# Interface mutations in a minibinder against the kinase HOG1A

The target is the crab (Eubrachyura) mitogen-activated protein kinase HOG1A, or possibly one domain of it: MANENKDKVGEGAFGLVLRTVYEEYDAMVKVPRLGDFFASHFLHEAQVLRYLDGAGGAPRLLHLGPPEDPRIFMTSAGSTTLQHLLDEEALDEQGVVQTVLSVALRVQEVHAKGVVHNDLKADNVMVSAACDQSGLHQVNLIDFGLSTFTREVERPQFELHESYGDCSVMFEEGDPANDVVDLGSMLKEALDEVCFLGSEEALGGALATLMEAMMRESASDRPDIGEVILSLQFLVGRGKS

The starting binder has 71 residues: EKKKRVLIRIPGSIKSENAEEAYNELSEFVKKKLGGSPVEITGVASSFSYGRYKFLFEAELTEEQLEKLRR

Computed backbone of the complex, before any changes:
């Protein structure tokens, strides 16, 4: 990869996200990557963003370009990614656990609307530039291009641009357990990056047990997002000095 | 016969360190689901994380093929 654009926010499997200005407001725009483009995918993400209407801290849809240039303009979701914070070693063990708890709460907002993200990773979590007075960054979920809907929700069909027609259909029913395993993997990898030498303390064992449960191969054996949140809240309380 | 552009998301993820193997596994699944009929895939995107691949396909399908996938 050549030099990064100063306006680059992130790069996903199917698009590049850049900082921009839309109608005089700070915004983000997702554009196709070179040589990798299909309008139905961009339409799908735009539909999900419109449906979420800010749930999970998701960017709000501002505009979807025509199928020939399907740029997605959206509200800004933050200054940098959680992956960037982890790469800069900006968080300790307690900070990681607290941040993942914040992510889990955002995931719960998304699940409450019958949406499954399906691509949770630290690159897809935007964080605020400064932490609050408690040392916590605000977090927002981004990149809903792989998202699906649970059985309880009829897939939305907003008319975002007349030229798209019937070029987007999803065939899978969303399974919230997919986000639980991703979240467990995110927690494990973040902890591996900031604390390699294990402690035999009770917090360490309970945390390992939770991560194992979240990453169980069978989706039905995983805790649901509410159980994850309760467990993380308990662990955060025990970790205070 | 009239075809529609269809975005296809397959449930879950594929544990693999090899993108080609993971893609071939998904392609075989889709082909079998459609009764072995050829499928024109017009777009593929993937996400890789935590040792797993997640794929998104765009394909041109007939209405008959769409009905087979919806079952």
């Amino acid at each position: 990869m050549a030099n990064e654009n100063k306006d680059k926010v992130g790069e996903g499997a199917f698009g590049l996200v850049l900082r921009t200005v839309y109608e005089e407001y700070d915004a983000m725009v997702k554009v196709p990557r070179l040589g990798d483009f299909f309008a139905s995918h961009f339409l799908h993400e735009a539909q999900v963003l419109r449906y979420l209407d800010g749930a999970g801290g998701a960017p709000r849809l501002l505009h979807l370009g025509p199928p020939e240039d399907p740029r997605i303009f959206m509200t800004s979701a933050g200054s940098t990614t959680l992956q960037h914070l982890l790469d800069e070693e900006a968080l300790d063990e307690q900070g990681v656990v607290q941040t993942v708890l914040s992510v889990a709460l955002r995931v719960q907002e998304v699940h409450a609307k019958g949406v499954v993200h399906n691509d949770l990773k630290a690159d897809n979590v935007m964080v605020s530039a400064a932490c609050d007075q408690s040392g916590l960054h605000q977090v927002n979920l981004i990149d809903f291009g792989l998202s699906t809907f649970t059985r309880e929700v009829e897939r939305p069909q907003f008319e975002l641009h007349e030229s798209y027609g019937d070029c987007s259909v999803m065939f899978e029913e969303g399974d919230p357990a997919n986000d639980v395993v991703d979240l467990g993997s995110m927690l494990k990898e973040a902890l591996d990056e900031v604390c390699f030498l294990g402690s035999e303390e009770a917090l360490g064992g309970a945390l390992a047990t939770l991560m194992e449960a979240m990453m169980r191969e069978s989706a039905s054996d995983r805790p649901d997002i509410g159980e994850v949140i309760l467990s993380l809240q308990f662990l955060v309380g025990r970790g205070k000095s | 016969e009239k075809k529609k552009r269809v975005l296809i998301r397959i449930p879950g993820s594929i544990k693999s360190e090899n993108a080609e193997e993971a893609y071939n596994e998904l392609s075989e699944f889709v082909k079998k689901k459609l009764g072995g009929s050829p499928v024109e895939i017009t777009g593929v995107a993937s996400s890789f994380s935590y040792g797993r691949y997640k794929f998104l396909f765009e394909a041109e399908l007939t209405e008959e093929q769409l009905e087979k996938l919806r079952r």

All structures and binding outcomes here are predictions, with no experimental affinity data behind them.

The binder's first strand initially lies along target residues Cys167 to Glu172. Its second and third strands face target Phe14, Phe38, Ser40, His41, Leu146 and the loop from Asn118 to Lys121. The loop joining these strands reaches the target helix bearing Asp182 and Glu189. Each round mutates the parent sequence, meaning the best design so far, and is compared with it.

## The second and third strands and their neighbours

Round 1 mutates binder Leu56, which rests against target His41 and Leu146, to Tyr. In silico, affinity declines relative to the parent sequence. The ring keeps Leu146 but exchanges His41 for target Phe14, and the first strand's contacts rearrange. Tyrosine may be too bulky to sit as leucine does.

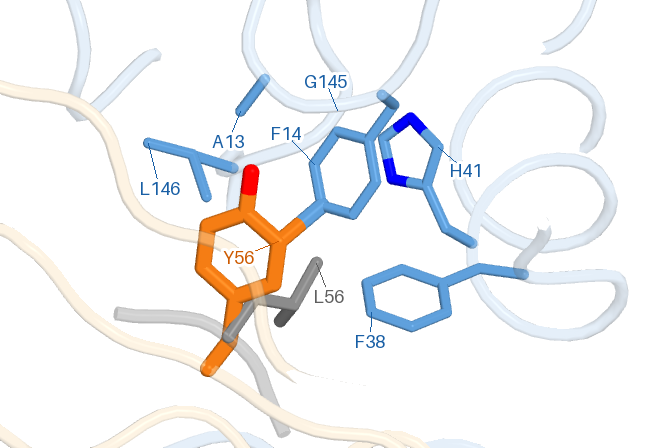
Leu56 to Tyr, with the old side chain gray, the new one orange, and target residues including Phe14, His41 and Leu146 blue. Throughout, dashed lines are the polar contacts of just the one model drawn; the discussion ignores those that don't recur across predictions.

Round 2 combines Tyr50 to Asn with Glu58 to Met. The loop tyrosine lies across target Lys121, Ser185, Met186 and Glu189, while the third-strand glutamate touches target Phe38 and hydrogen-bonds to Ser40. Binding drops, per the model. In a shifted pose, Asn50 retains only Ser185 and Met58 just grazes Ser40. Either loss could contribute.

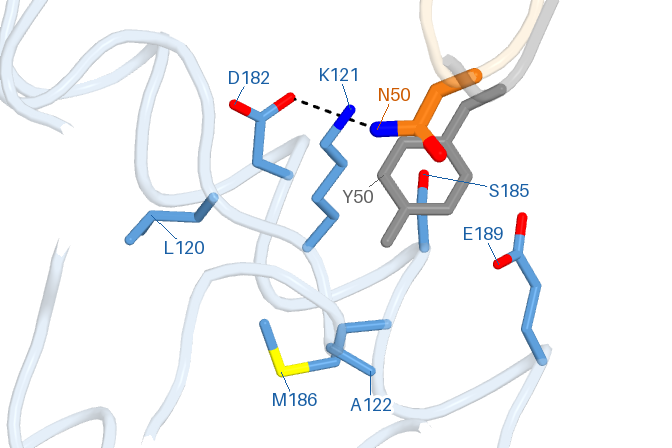
Tyr50 to Asn beside target Lys121, Ser185, Met186 and Glu189.

Round 3 changes Leu7 to Tyr, Ile10 to Val and Tyr50 to Ser. On the first strand, Leu7 contacts target Phe38, Ser40, His41, His44, Ser168 and Met170, whereas Ile10 scarcely reaches target Glu172. The variant is predicted to bind far worse. Tyr7 meets only Ser40 and His41, Val10 has no lasting partner, and Ser50 hydrogen-bonds to target Glu189. Reduced packing is a possible cause, but no single mutation can be blamed.

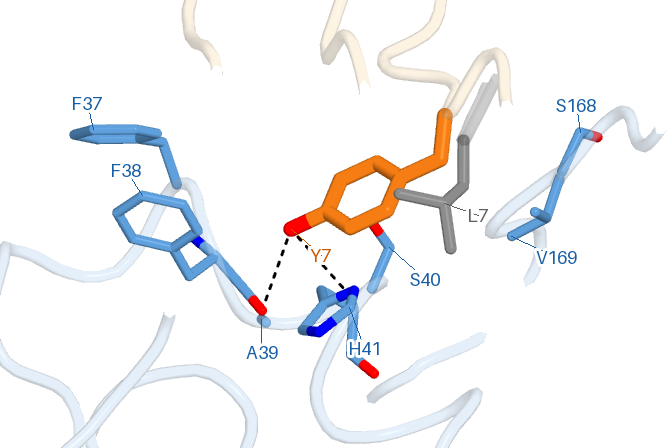
Leu7 to Tyr near target Phe38, Ser40, His41 and Ser168.

Round 4 pairs Tyr50 to Met with Arg70 to Val, replacing a second-helix arginine that leans on target Phe171. Computed affinity falls below that of the parent sequence. Met50 touches only target Glu189 and Val70 hardly reaches Phe171, suggesting that both cover less of the surface.

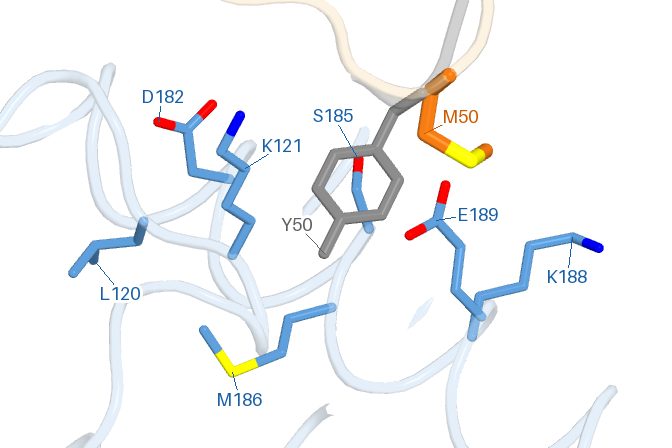
Tyr50 to Met near target Lys121, Ser185 and Glu189.

Round 5 mutates Ser47 to Leu and Lys54 to Arg. The second-strand serine hydrogen-bonds to target Asp119 and Lys121. The third-strand lysine forms a salt bridge with target Asp182, touches Leu146 and bonds to the Asn118 backbone. Modelled binding drops sharply. Arg54 preserves the lysine's contacts, while Leu47 trades its hydrogen bonds for contact with target Ala13 and Leu146. Depriving charged groups of a polar partner may be costly, although the mutations are not tested separately.

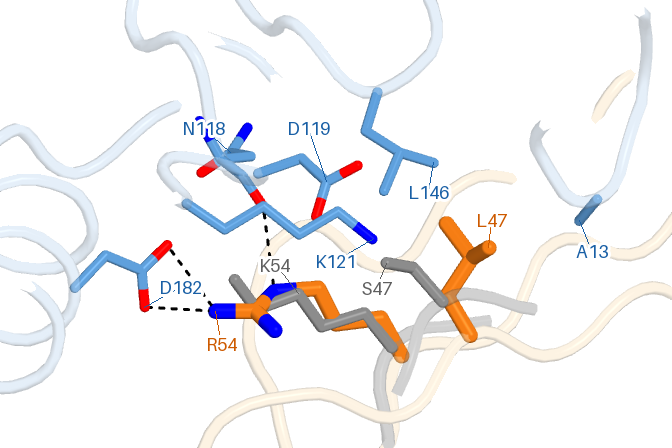
Lys54 to Arg and Ser47 to Leu among target Asp119, Lys121, Leu146 and Asp182.

Round 6 introduces Arg5 to Tyr, Tyr50 to Trp and Leu56 to Phe. Arg5 touches target Cys167 from the first strand, and the other two sit as described above. The interface is expected to bind worse. Tyr5 pairs with the backbone of target Ser168, Trp50 adds target Leu120 and Asp182, and Phe56 adds target Phe14. Binder Val6 and Lys54 lose some packing, but the contacts do not clearly explain the decline.

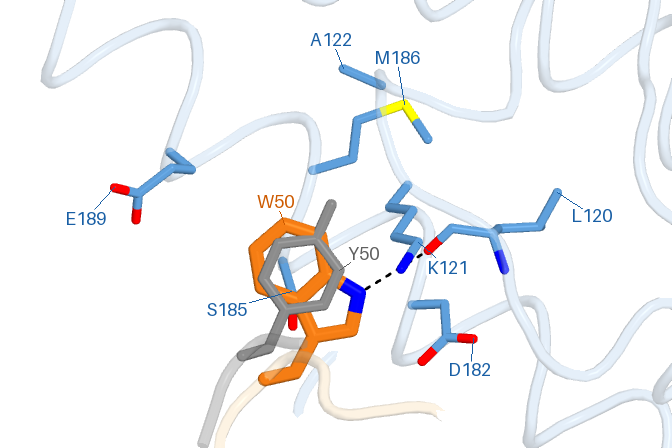
Tyr50 to Trp with target Leu120, Lys121, Asp182 and Met186.

Round 7 changes Ser47, the partner of target Asp119 and Lys121, to Lys. In silico, affinity declines. The pose moves, and Lys47 keeps only a hydrogen bond from its backbone to Lys121. A long cationic side chain probably fits poorly beside that target lysine.

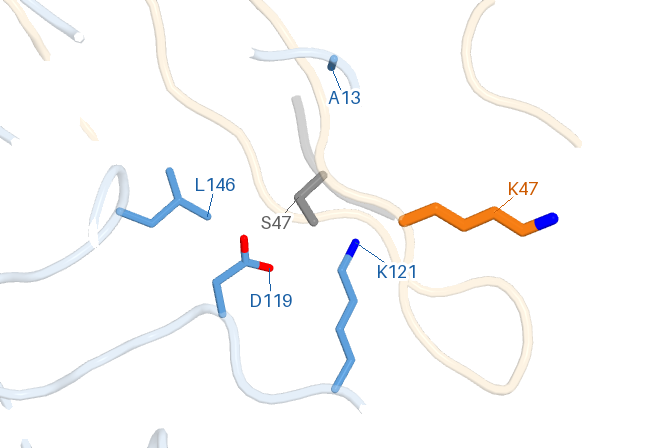
Ser47 to Lys near target Ala13, Asp119, Lys121 and Leu146.

Round 8 combines Ser47 to Glu, Leu56 to Val and Leu69 to Asn, the last replacing a second-helix contact with target Phe171. Binding holds steady, per the model, and the parent sequence is retained. In an altered pose, Glu47 forms a salt bridge with target Lys121 and bonds to the Ala13 backbone, but lies near the like charge of Asp119. Val56 adds target Phe14, and Asn69 moves to target Met170. Gains and penalties may cancel.

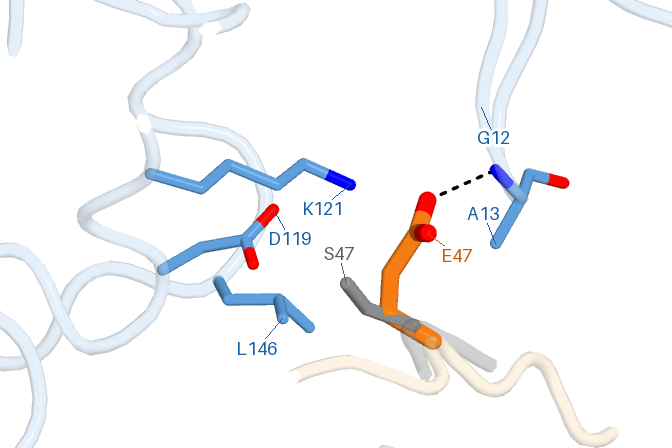
Ser47 to Glu with target Gly12, Ala13, Asp119 and Lys121.

Round 9 mutates Arg9 to Trp and Tyr50 to Arg. The first-strand arginine touches target Met170 and pairs with the charge of Glu172. The variant is predicted to bind worse. Trp9 lies against target Asn118, Thr148 and Phe171, and Arg50 forms salt bridges with target Asp182 and Glu189. These apparently fail to offset the lost Glu172 bridge and rearranged first-strand packing.

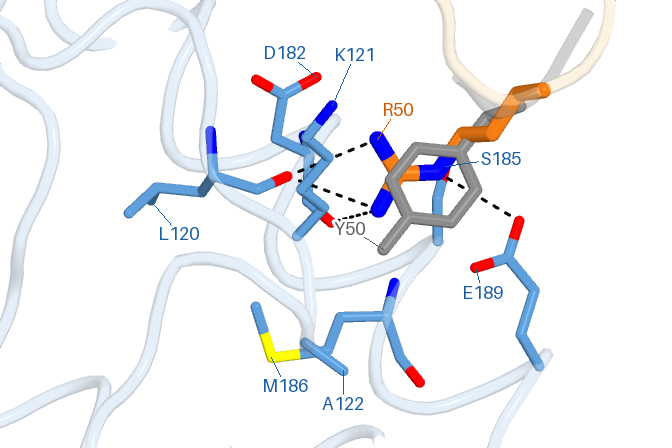
Tyr50 to Arg near target Leu120, Asp182, Ser185 and Glu189.

## The first strand and the target loop around Met170

Round 10 changes only Leu7 to Tyr, where the leucine sits between the target's His41 helix and Met170 loop. Computed affinity improves, and the variant becomes the parent sequence. Tyr7 touches target Ser168 and pairs backbone to backbone with Met170, while binder Arg9 does likewise with target Phe171. This strand-like pairing may contribute, though similar bonds also appear in weaker variants. The result suggests that the loss in round 3 depends on the accompanying mutations.

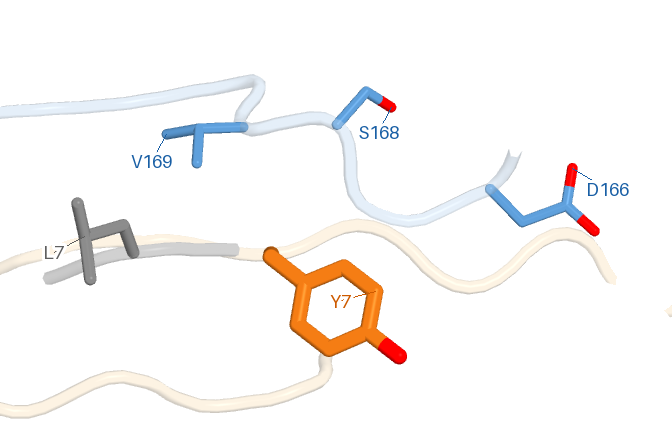
Leu7 to Tyr near target Asp166, Ser168 and Val169, with the old binder superposed on the new pose.

Round 11 introduces Lys4 to Trp, Ile8 to Val and Val44 to Phe. Lys4 has no stable partner, Ile8 touches target Phe171, and the second-strand Val44 bonds through its backbone to target His41. Modelled binding rises, and all three mutations are carried forward. Trp4 lies against target Met170 and Phe171, Phe44 meets target Phe38, and Val8 leaves the interface. The pose changes, bringing binder Lys2 and Lys3 onto the Met170 loop. Aromatic cover of these hydrophobic patches plausibly helps, but individual contributions are unresolved.

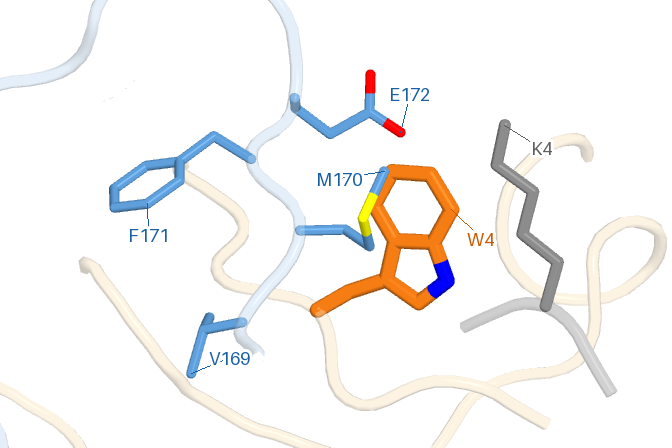
Lys4 to Trp beside target Val169, Met170, Phe171 and Glu172, with the old binder superposed on the new pose.

Round 12 pairs Arg5 to Val with Ser46 to Trp. Arg5 now hydrogen-bonds to target His44, touches Val169 and Phe171, and pairs with the Met170 and Glu172 backbones. Ser46, on the second strand, pairs with the backbone of target Ala13. The interface is predicted to bind about as well, and neither mutation is kept. Val5 loses His44 but preserves the loop contacts, and Trp46 rests against Ala13. The preserved backbone pairing at position 5 may explain the tolerance.

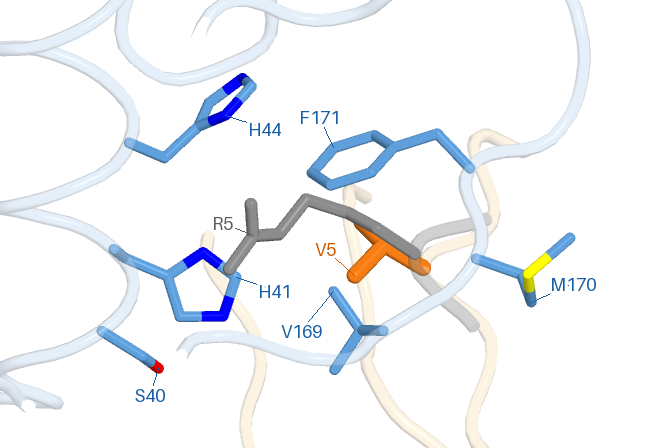
Arg5 to Val among target His44, Val169, Met170 and Phe171.

## The binder loop and the strand contacts

Round 13 mutates Tyr50, now against target Lys121, Ser185 and Met186, to Ser. In silico, affinity is on par with the parent sequence, which stays in place. Ser50 hydrogen-bonds to target Glu189. The ring seems dispensable in this background, which cautions against blaming position 50 alone for earlier losses.

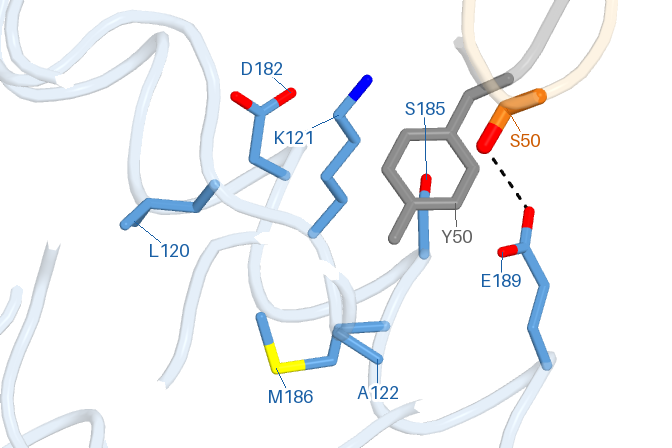
Tyr50 to Ser near target Lys121, Ser185, Met186 and Glu189.

Round 14 changes Tyr7 back to Leu. In the current pose, the tyrosine touches target Asn118 and Leu146 and hydrogen-bonds to the Asn118 backbone. Binding drops steeply, per the model. Leu7 returns to target Phe38, Ser40, His41 and His44, and binder Lys2 and Lys3 lose their contacts with target Val169 and Met170. Although leucine has more partners, tyrosine appears to hold the strand in a more favorable alignment.

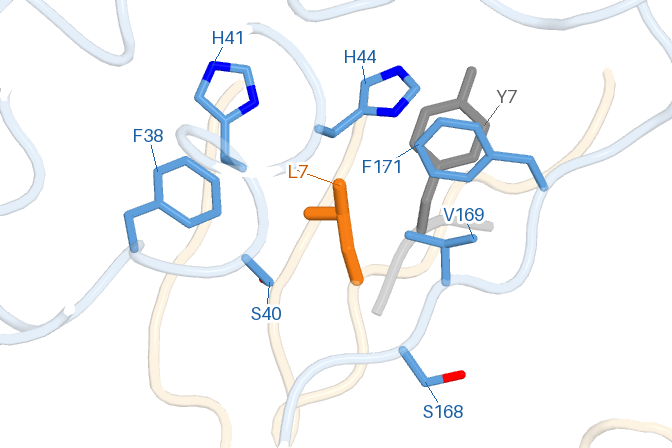
Tyr7 to Leu near target Phe38, His41, His44 and Phe171, with the old binder superposed on the new pose.

Round 15 combines Phe44 to Leu, Tyr50 to Leu and Lys54 to Glu. The original residues engage target Phe38, the Ser185 patch and Asp182, respectively. The variant is predicted to bind far worse. It cannot be placed reliably on the target, so its contacts are unknown. Repulsion between Glu54 and target Asp182 is one plausible contributor.

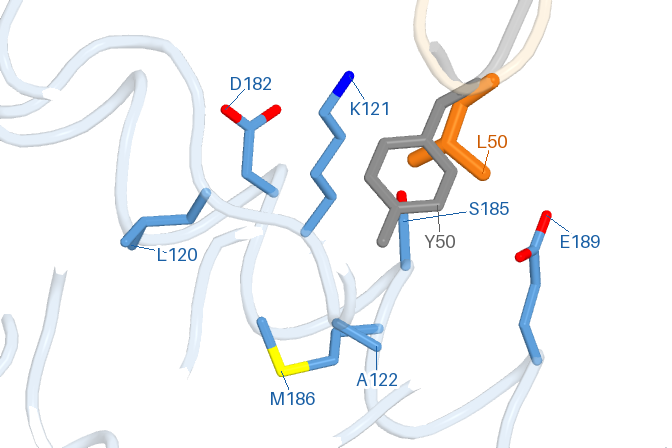
Tyr50 to Leu near target Lys121, Asp182 and Ser185, with the variant superposed on the earlier design's pose.

Round 16 mutates Lys3, which touches target Val169 and pairs with the Met170 backbone, to Arg. Computed affinity is about level, and the lysine is retained. Arg3 instead touches Met170 and pairs with the backbone of target Phe171. Either long, basic residue seems able to support this main-chain interaction.

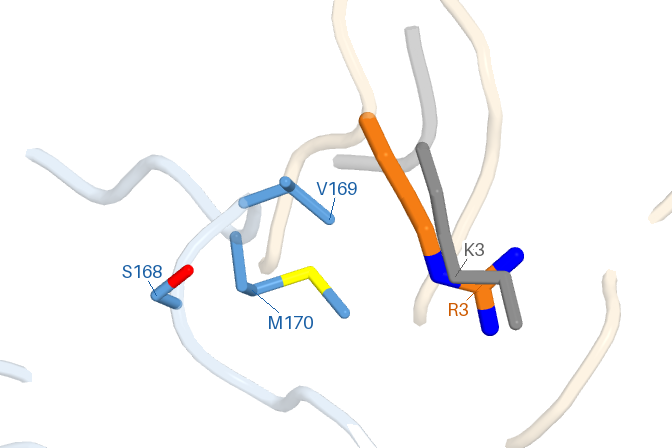
Lys3 to Arg beside target Ser168, Val169 and Met170.

Round 17 introduces Phe44 to Ile, Phe55 to Tyr and Arg70 to Lys. Phe44 contacts target Phe38, the third-strand Phe55 has no regular partner, and Arg70 now forms a salt bridge with target Glu172. Modelled binding drops sharply. Ile44 makes only a backbone hydrogen bond to target His41, Tyr55 brushes target Leu146, and Lys70 disengages as the binder repositions. Losing the aromatic contact, the salt bridge or both may account for the cost of these modest-looking substitutions.

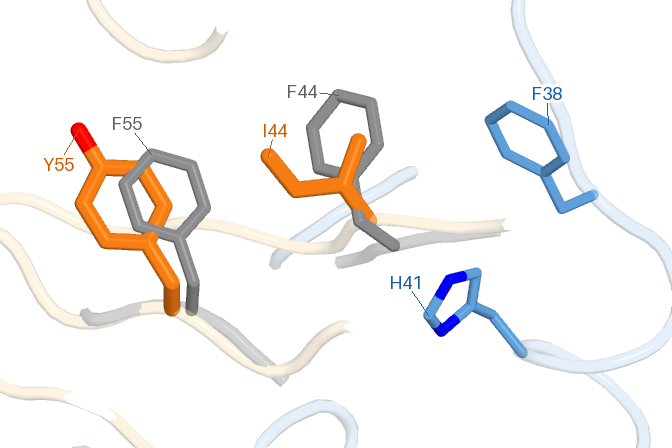
Phe44 to Ile and Phe55 to Tyr with target Phe38 and His41.

Round 18 pairs Ser46 to Trp with Glu58 to Asp. The serine bonds to the backbone of target Ala13, and the glutamate hydrogen-bonds to target Ser40 and touches His41. The interface is predicted to bind better, and both mutations are kept. Trp46 only skims target Ala13, Phe14 and Leu146, as Asp58 does target Ser40, His41 and Val169. Such faint contacts do not explain the gain, and neither mutation is tested alone.

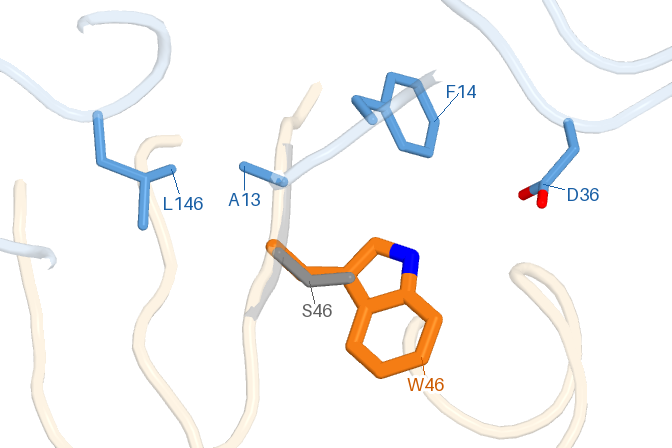
Ser46 to Trp near target Ala13, Phe14, Asp36 and Leu146.

## The whole interface

The best design overall is the round 18 variant: EKKWRVYVRIPGSIKSENAEEAYNELSEFVKKKLGGSPVEITGFAWSFSYGRYKFLFDAELTEEQLEKLRR

It carries Lys4 to Trp, Leu7 to Tyr, Ile8 to Val, Val44 to Phe, Ser46 to Trp and Glu58 to Asp. It is predicted to bind far better than the starting binder, and its interface is modelled with confidence.

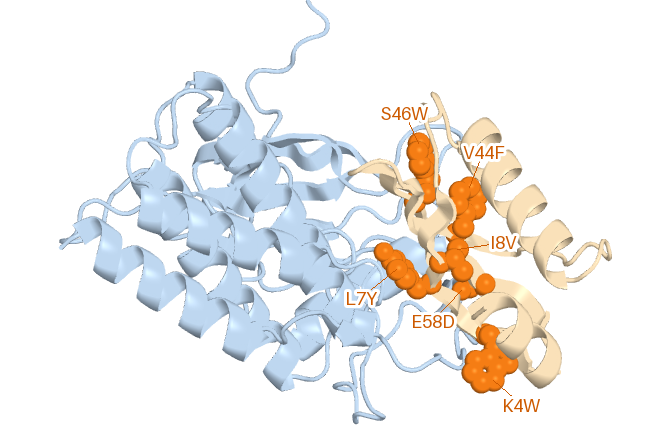
The final complex, with the target pale blue, the binder pale orange and side chains that differ from the start as orange spheres.

The predictions favor a first strand that pairs with the backbone of the target's Met170 loop through binder positions 3 and 5, where some side-chain variation is tolerated. The clearest preference is for tyrosine over leucine at position 7, which finally lies against target Asn118 and Leu146. Aromatic residues at position 4, against target Met170 and Phe171, and position 44, against target Phe38, also appear favorable, though that evidence comes from combined mutations.

Elsewhere, the favored design keeps a small polar Ser47 by target Asp119 and Lys121, an aliphatic Leu56 against target His41 and Leu146, and positive charges at binder positions 9 and 54 for target Asp182 and at 70 for target Glu172. Position 50 accepts tyrosine or serine in the later pose. The predictions argue against lysine at 47 and tyrosine at 56 and, less directly, against leucine at 47, an acidic residue at 54 or loss of the ring at 44.